Nanobody variants against a DUF4440 domain-containing protein

The target was a DUF4440 domain-containing protein from Bacteroidota.

Target sequence: METEIFNLEKKYWQGMEDHQYETVKNLTHFPCIIAGRNGVQSVDEPSFKKMFESGEGDKIKVLGYLDFISQQPTQETAVTAYIIELLDTKENKSVKCACTSTWIKENDRWLCMLHTETELSSKK

Starting nanobody, numbered sequentially along the chain: QLQLVESGGGLVQAGGSMRLSCAASGTIDFMVMGWHRQAPGKQRELVAKIFGTSTDYDDSVKGRFTISRDNTKNTVYLQMNSLKVEDTAVYYCAAEFEFYYSSTYWGQGTQVTVSS

Predicted structure:
């Protein structure tokens, strides 16, 4: 179970790296809750599609994952926390983010319904 | 791809006011919208940002500048009052969508020159 959810997180990030809308959409619960340094929002599918299509040209590469933690309180819910390291290809520098996700199983499919990101700064 | 176009810049005397506009080519409802500026020889810096109803300002402009948005027109504004010579810069509109790493879109910039 822990390995399955970790593989889903990796698949989601790979879909974002490869700019593969169908892969990402099929792993997303709508509405999806996003929380980060700029605040919180609930995103429906039409808005998600528009934002995904607007993201052309912004390229990342996944460099790796660290400190993966998960819990599965029920057979249909799971929560994750991990560190991801990314290459920002436009600035040619690595960035680390602390992430959490909440996954729900619907119709035998795991879907991400909440994601948070906090960039780990090298500057205090 | 989302495009941002700034307008409203120009020459103004110190103590004056100016309003910048940023027209977006698509929906900005779920984006963090912001104004940045770059003075000659300096790095680009955040001036103001707005997300939903939440706003945030650089300390150097608090009380003088106001960011606002009209989502029905896909437009963001920066009202600049009590302008100082140090506000002279190219002002850039930015849009950010933060989901599985941030995507940021930039306008071409509009020059603001404050004369003494």
């Amino acid at each position: 179970m822990e390995t399955e959810i970790f593989n889903l997180e990796k698949k989601y990030w790979q879909g974002m790296e490869d700019h593969q809308y169908e892969t990402v959409k099929n792993l997303t619960h709508f509405p999806c809750i996003i929380a980060g340094r700029n605040g919180v929002q609930s995103v429906d599918e039409p808005s998600f599609k528009k934002m995904f299509e607007s993201g052309e040209g912004d390229k990342i590469k996944v460099l790796g994952y660290l400190d993966f933690i998960s819990q599965q309180p029920t057979q249909e819910t799971a929560v994750t926390a991990y560190i991801i390291e990314l290459l920002d290809t436009k600035e040619n520098k690595s960035v680390k983010c602390a992430c959490t996700s909440t996954w729900i199983k619907e119709n035998d499919r795991w879907l991400c319904m909440l994601h948070t990101e906090t960039e780990l700064s090298s500057k205090k | 791809q989302l495009q941002l176009v700034e307008s409203g810049g120009g020459l103004v005397q110190a103590g004056g006011s100016m309003r910048l506009s940023c027209a977006a080519s698509g929906t900005i409802d779920f984006m963090v919208m912001g104004w940045h500026r770059q003075a000659p020889g300096k790095q680009r810096e955040l001036v103001a940002k707005i997300f939903g109803t939440s706003t945030d300002y650089d300390d150097s402009v608090k009380g003088r500048f106001t960011i606002s948005r009209d989502n029905t027109k896909n437009t963001v504004y920066l009202q600049m009052n009590s302008l100082k010579v140090e506000d002279t810069a190219v002002y850039y509109c930015a849009a950010e969508f933060e989901f599985y790493y941030s995507s940021t879109y930039w306008g071409q910039g509009t020059q603001v020159t404050v004369s003494s």

All structures and effects on binding were computed, and none was tested by experiment.

1. Changing F to G at position 99, in the binder's CDR3, was predicted to impair binding. The phenyl ring had rested against target residues Y12, C32, I34 and F48, whereas glycine only grazed I34 and E117. Removing the side chain probably left a largely hydrophobic patch uncovered.

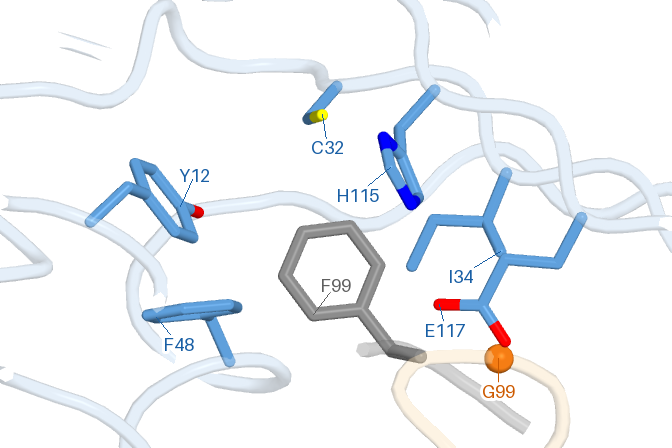
F to G at position 99, with the old side chain in gray, the new residue in orange and target residues including Y12, I34 and F48 in blue. Each close-up shows one of several predicted models, with close polar atoms joined by dashes; only those that persist from model to model count as bonds in the text.

2. With M to Y at position 31, in CDR1, predicted affinity stayed about the same. Methionine had made marginal contact with target M51, and tyrosine formed a hydrogen bond to target S54. That bond may have done little more than replace one to water, and the change was not kept.

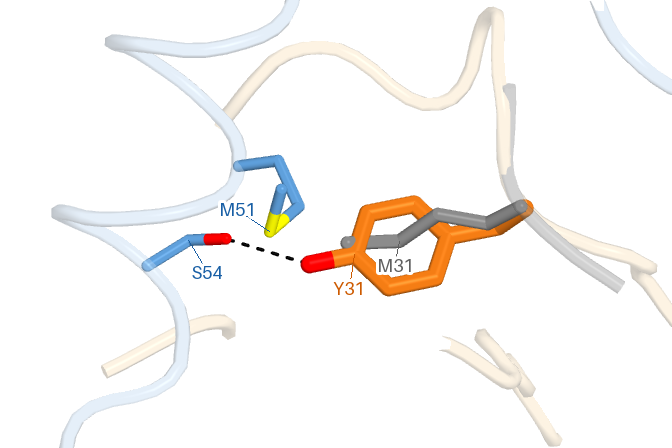
M to Y at position 31, beside target M51 and S54.

3. The variant with F to T at position 99 was expected to be a far weaker binder. It could not be placed reliably on the target, so its contacts were unknown. A short, polar side chain was presumably a poor substitute for the ring against target Y12, I34 and F48, although lost bulk alone would not explain why threonine fared worse than glycine.

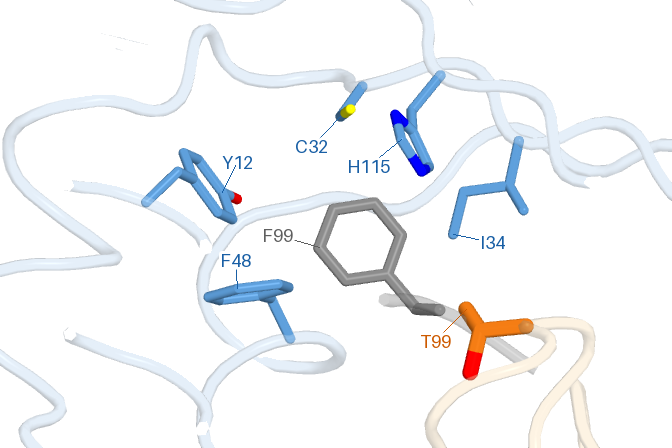
F to T at position 99, laid onto the earlier design's pose near target Y12, I34 and F48.

4. Combining F to G at position 99 with Y to P at position 100 was strongly disfavored by the calculation. No dependable bound arrangement emerged. Binder Y100 had lain against target Y12, W13, M16 and H115, with hydrogen bonds to E9 and H115 and from its backbone to E117. Proline lacks both an aromatic ring and a backbone NH, which may have compounded the loss of binder F99.

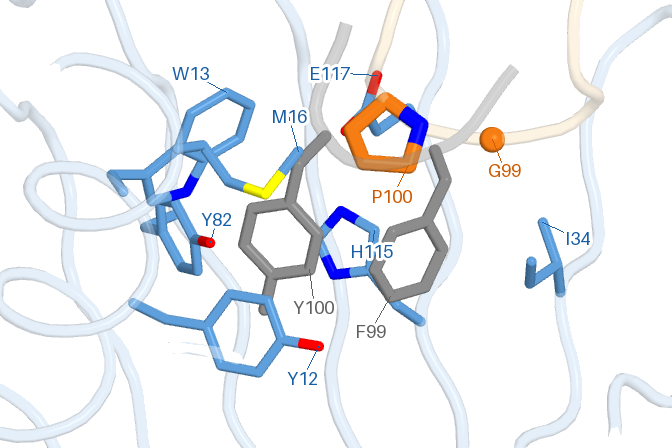
F to G at position 99 and Y to P at position 100, laid onto the earlier design's pose near target Y12, W13, I34 and H115.

5. Predicted affinity decreased with Y to I at position 101, in CDR3. Tyrosine had touched target I60, L86 and V95 and formed hydrogen bonds to D88 and, through its backbone, to E117. The variant's placement was uncertain, but isoleucine has no hydroxyl to offer target D88, and hydrophobic character alone seemed insufficient here.

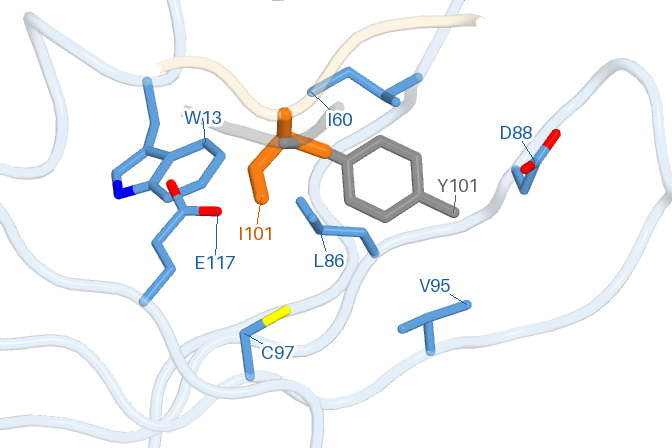
Y to I at position 101, laid onto the earlier design's pose among target I60, L86, D88 and V95.

6. Changing F to N at position 97, in CDR3, was predicted to leave binding much as it was. The ring had contacted target I34 and M51, while asparagine only brushed M51 and S54. Binder F30 also lost its backbone hydrogen bond to target Q41. The ring at position 97 apparently mattered less than the one at 99, and the starting sequence remained the best design so far.

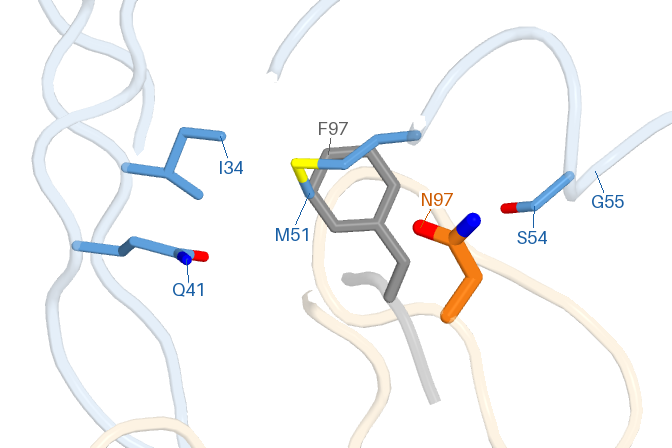
F to N at position 97, near target I34, M51 and S54.

7. Two CDR3 changes, Y to F at position 100 and T to L at position 104, were together neither favored nor disfavored. Phenylalanine gave up the hydrogen bonds to target E9 and H115 but preserved the packing against Y12, W13, M16 and H115. Binder position 104, previously without a steady partner, gained a backbone hydrogen bond to target K90. The hydroxyl may have been dispensable, or its loss may have been offset. Neither change was retained.

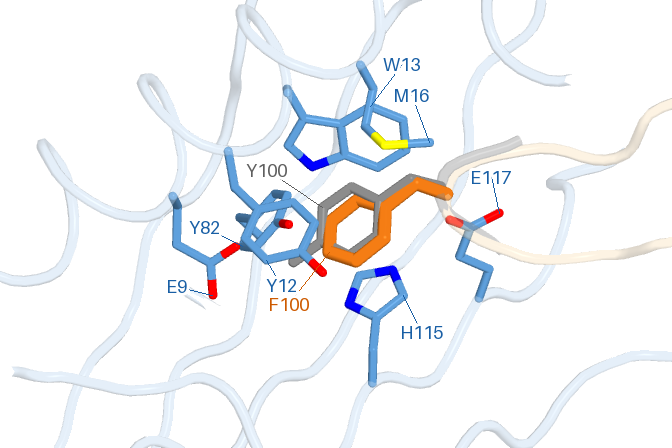
Y to F at position 100, with target E9, Y12, W13, M16 and H115.

8. Predicted affinity was essentially unchanged by E to D at position 98, in CDR3. The shorter acid lost a salt bridge to target R37 and a hydrogen bond to N38, yet stayed near the like charge of target E117. The contacts did not explain this tolerance, and glutamate was kept.

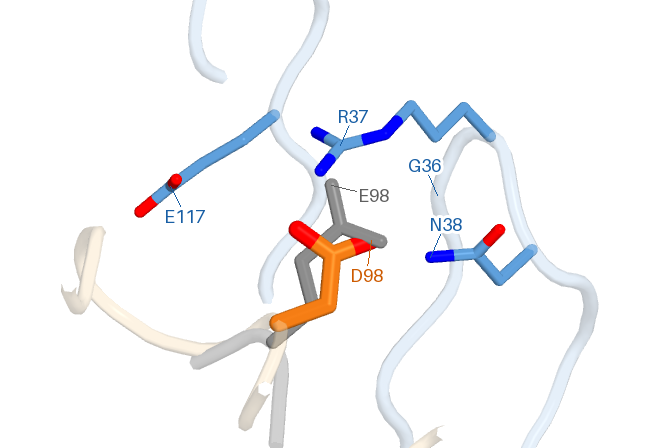
E to D at position 98, near target R37, N38 and E117.

9. Changing F to R at position 97 was predicted to improve binding. In place of the ring's contacts with target I34 and M51, arginine lay along S54 and G55 and formed a salt bridge with D58. The nanobody shifted, and its E98 gained contact with target G36 and a backbone hydrogen bond to Q41. Since neutral asparagine had brought no gain, a long cation able to reach target D58 was a plausible cause. This variant became the best design so far.

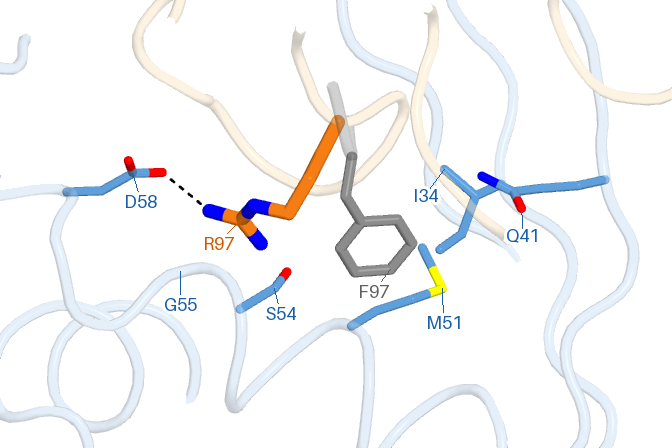
F to R at position 97, with target I34, M51, S54, G55 and D58.

10. Adding S to P at position 103, in CDR3, gave what was expected to be a stronger binder. Serine had formed a hydrogen bond to target D88 and touched E91, whereas proline settled against D58. Binder Q1 also gained a hydrogen bond to target K90. Proline restricts the backbone and may have steadied the loop in its bound shape. It was carried forward with R97.

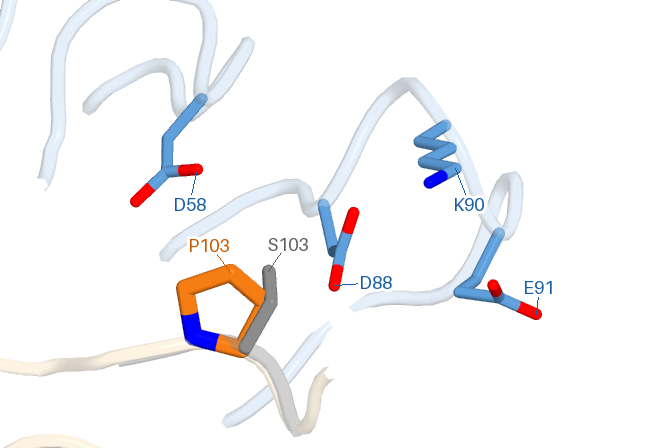
S to P at position 103, near target D58, D88, K90 and E91.

11. Predicted affinity increased with D to Y at position 29 and V to A at position 32, both in CDR1. Aspartate had had no consistent partner, but tyrosine formed a hydrogen bond to target S47 and leaned against K50. Alanine, like valine, touched target N38. Binder E98 gained a hydrogen bond to the backbone of that asparagine, while binder K49 lost its bond to it. Either the tyrosine's reach or the extra room at position 32 could have helped, and both changes entered the best design so far.

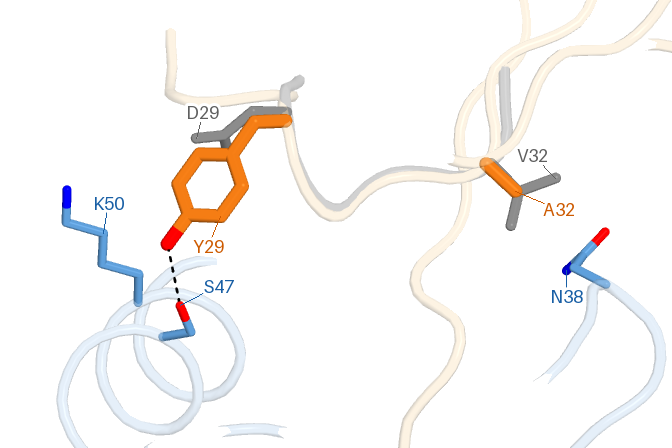
D to Y at position 29 and V to A at position 32, with target N38, S47 and K50.

12. The calculation disfavored E to S at position 98. By this stage glutamate formed hydrogen bonds to the backbone of target G36 and N38 and to the N38 side chain, while its own backbone bonded to target Q41. Serine made only glancing contact with target I34, N38 and Q41. It was probably too short to sustain this network and was not adopted.

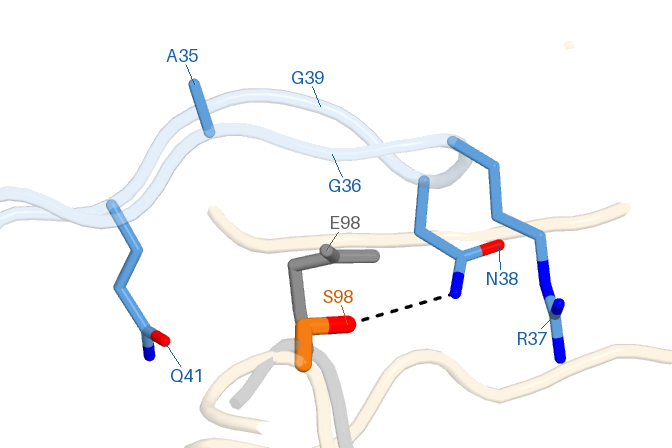
E to S at position 98, beside target G36, N38 and Q41.

13. Together, A to L at position 32 and F to Y at position 99 were predicted to impair binding severely. Leucine still touched target N38, and tyrosine met the same target residues as phenylalanine had: M16, I34, F48, M51 and F52. Binder Y29 lost its hydrogen bond to target S47, but the contacts hardly accounted for so large an effect. A hydroxyl in nonpolar surroundings or crowding by leucine could have been responsible. The two were not separated, and both were dropped.

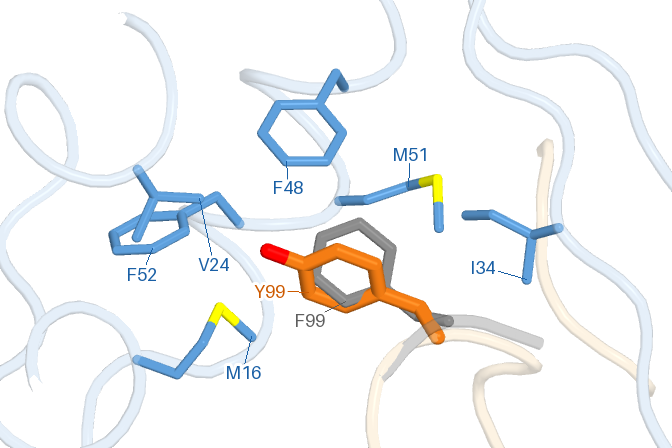
F to Y at position 99, among target M16, I34, F48, M51 and F52.

14. With E to V at position 98, predicted affinity decreased sharply. Valine stayed in contact with target N38 but made none of glutamate's hydrogen bonds to G36, N38 and Q41. Binder Y29 again lost its bond to target S47. A branched, nonpolar side chain seemed even less suited than serine to this polar turn, and glutamate stayed.

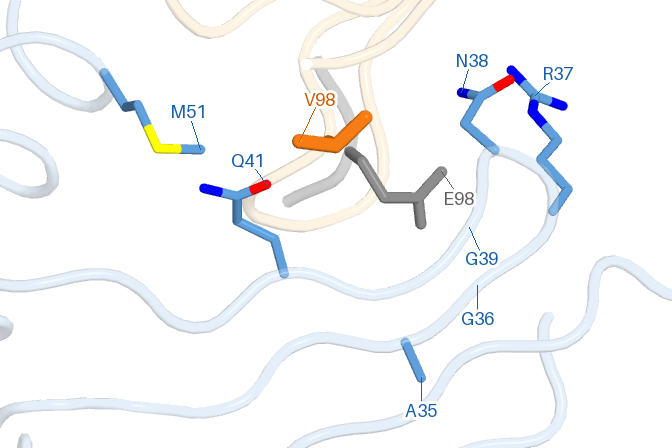
E to V at position 98, beside target G36, N38 and Q41.

15. The variant with F to Y at position 30, in CDR1, and P to L at position 103 was expected to be a much weaker binder. Phenylalanine had rested on target K50, M51 and S54, whereas tyrosine lay against Q41, V43, S47 and M51 and formed a hydrogen bond to S47. Leucine preserved proline's contact with target D58. The nanobody moved, breaking hydrogen bonds from its Y29 to target S47 and from its E98 to target G36 and Q41. The relocated ring or a looser CDR3 might have caused this disruption, and neither change was kept.

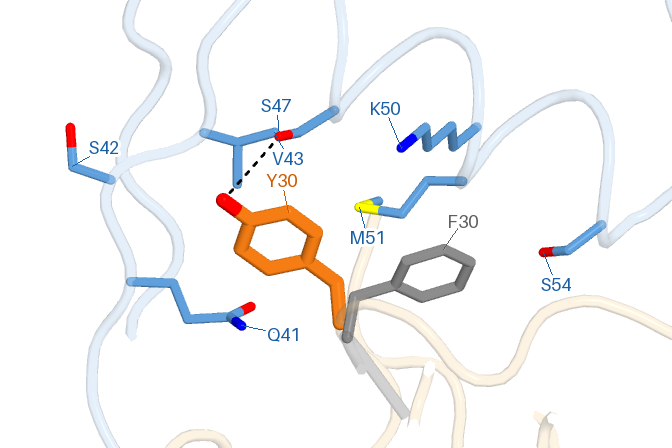
F to Y at position 30, with target Q41, V43, S47, K50, M51 and S54.

16. Pairing F to S at position 51, in CDR2, with Y to R at position 100 was predicted to impair binding. Phenylalanine had covered target N38 and G39, while serine touched N38 and bonded to its backbone. Arginine retained tyrosine's contacts with target Y12, W13 and H115 and added a hydrogen bond to H115, but lost M16. Binder Y29 lost its bond to target S47, and binder F30 left target K50 and S54. The new polar bonds apparently did not repay the lost aromatic packing, though neither change was tested alone. Both were discarded.

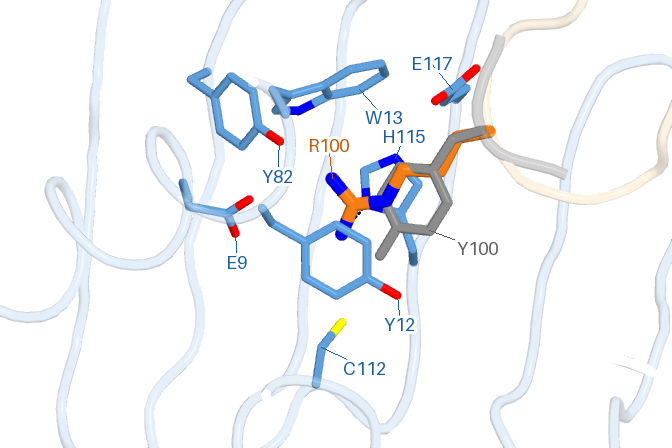
Y to R at position 100, near target Y12, W13 and H115.

The best design overall was variant 11, which carried D to Y at position 29, V to A at position 32, F to R at position 97 and S to P at position 103. It was expected to be a far stronger binder than the starting nanobody, and its interface was modeled with moderate confidence.

Final sequence: QLQLVESGGGLVQAGGSMRLSCAASGTIYFMAMGWHRQAPGKQRELVAKIFGTSTDYDDSVKGRFTISRDNTKNTVYLQMNSLKVEDTAVYYCAAEREFYYSPTYWGQGTQVTVSS

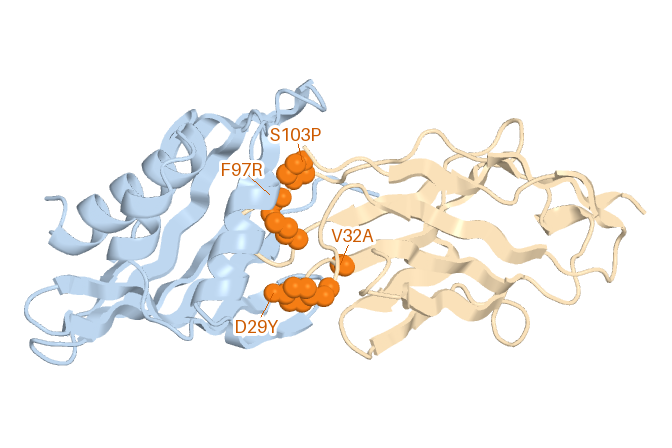
The whole final complex, with the target in pale blue, the binder in pale orange and the side chains that differ from the start as orange spheres.

The predictions favored an interface built around an aromatic stretch of CDR3. Binder F99 covered the hydrophobic patch at target I34 and F48, and Y100 met target Y12, W13, M16 and H115, where phenylalanine also appeared tolerable. Binder Y101 combined nonpolar packing with a hydrogen bond to target D88. Beside this core, the calculations preferred glutamate at position 98 for the target's G36 to N38 turn, arginine at 97 for target D58, and proline at 103. In CDR1 they favored tyrosine at 29 together with alanine at 32, with F30 left in place.

The predictions argued against small residues at position 99, isoleucine at 101, and serine or valine at 98, where aspartate was tolerated in the starting design. On the less direct evidence of paired changes, they also discouraged added hydroxyls at 30 and 99, leucine at 32 and 103, and removal of the rings at 51 and 100.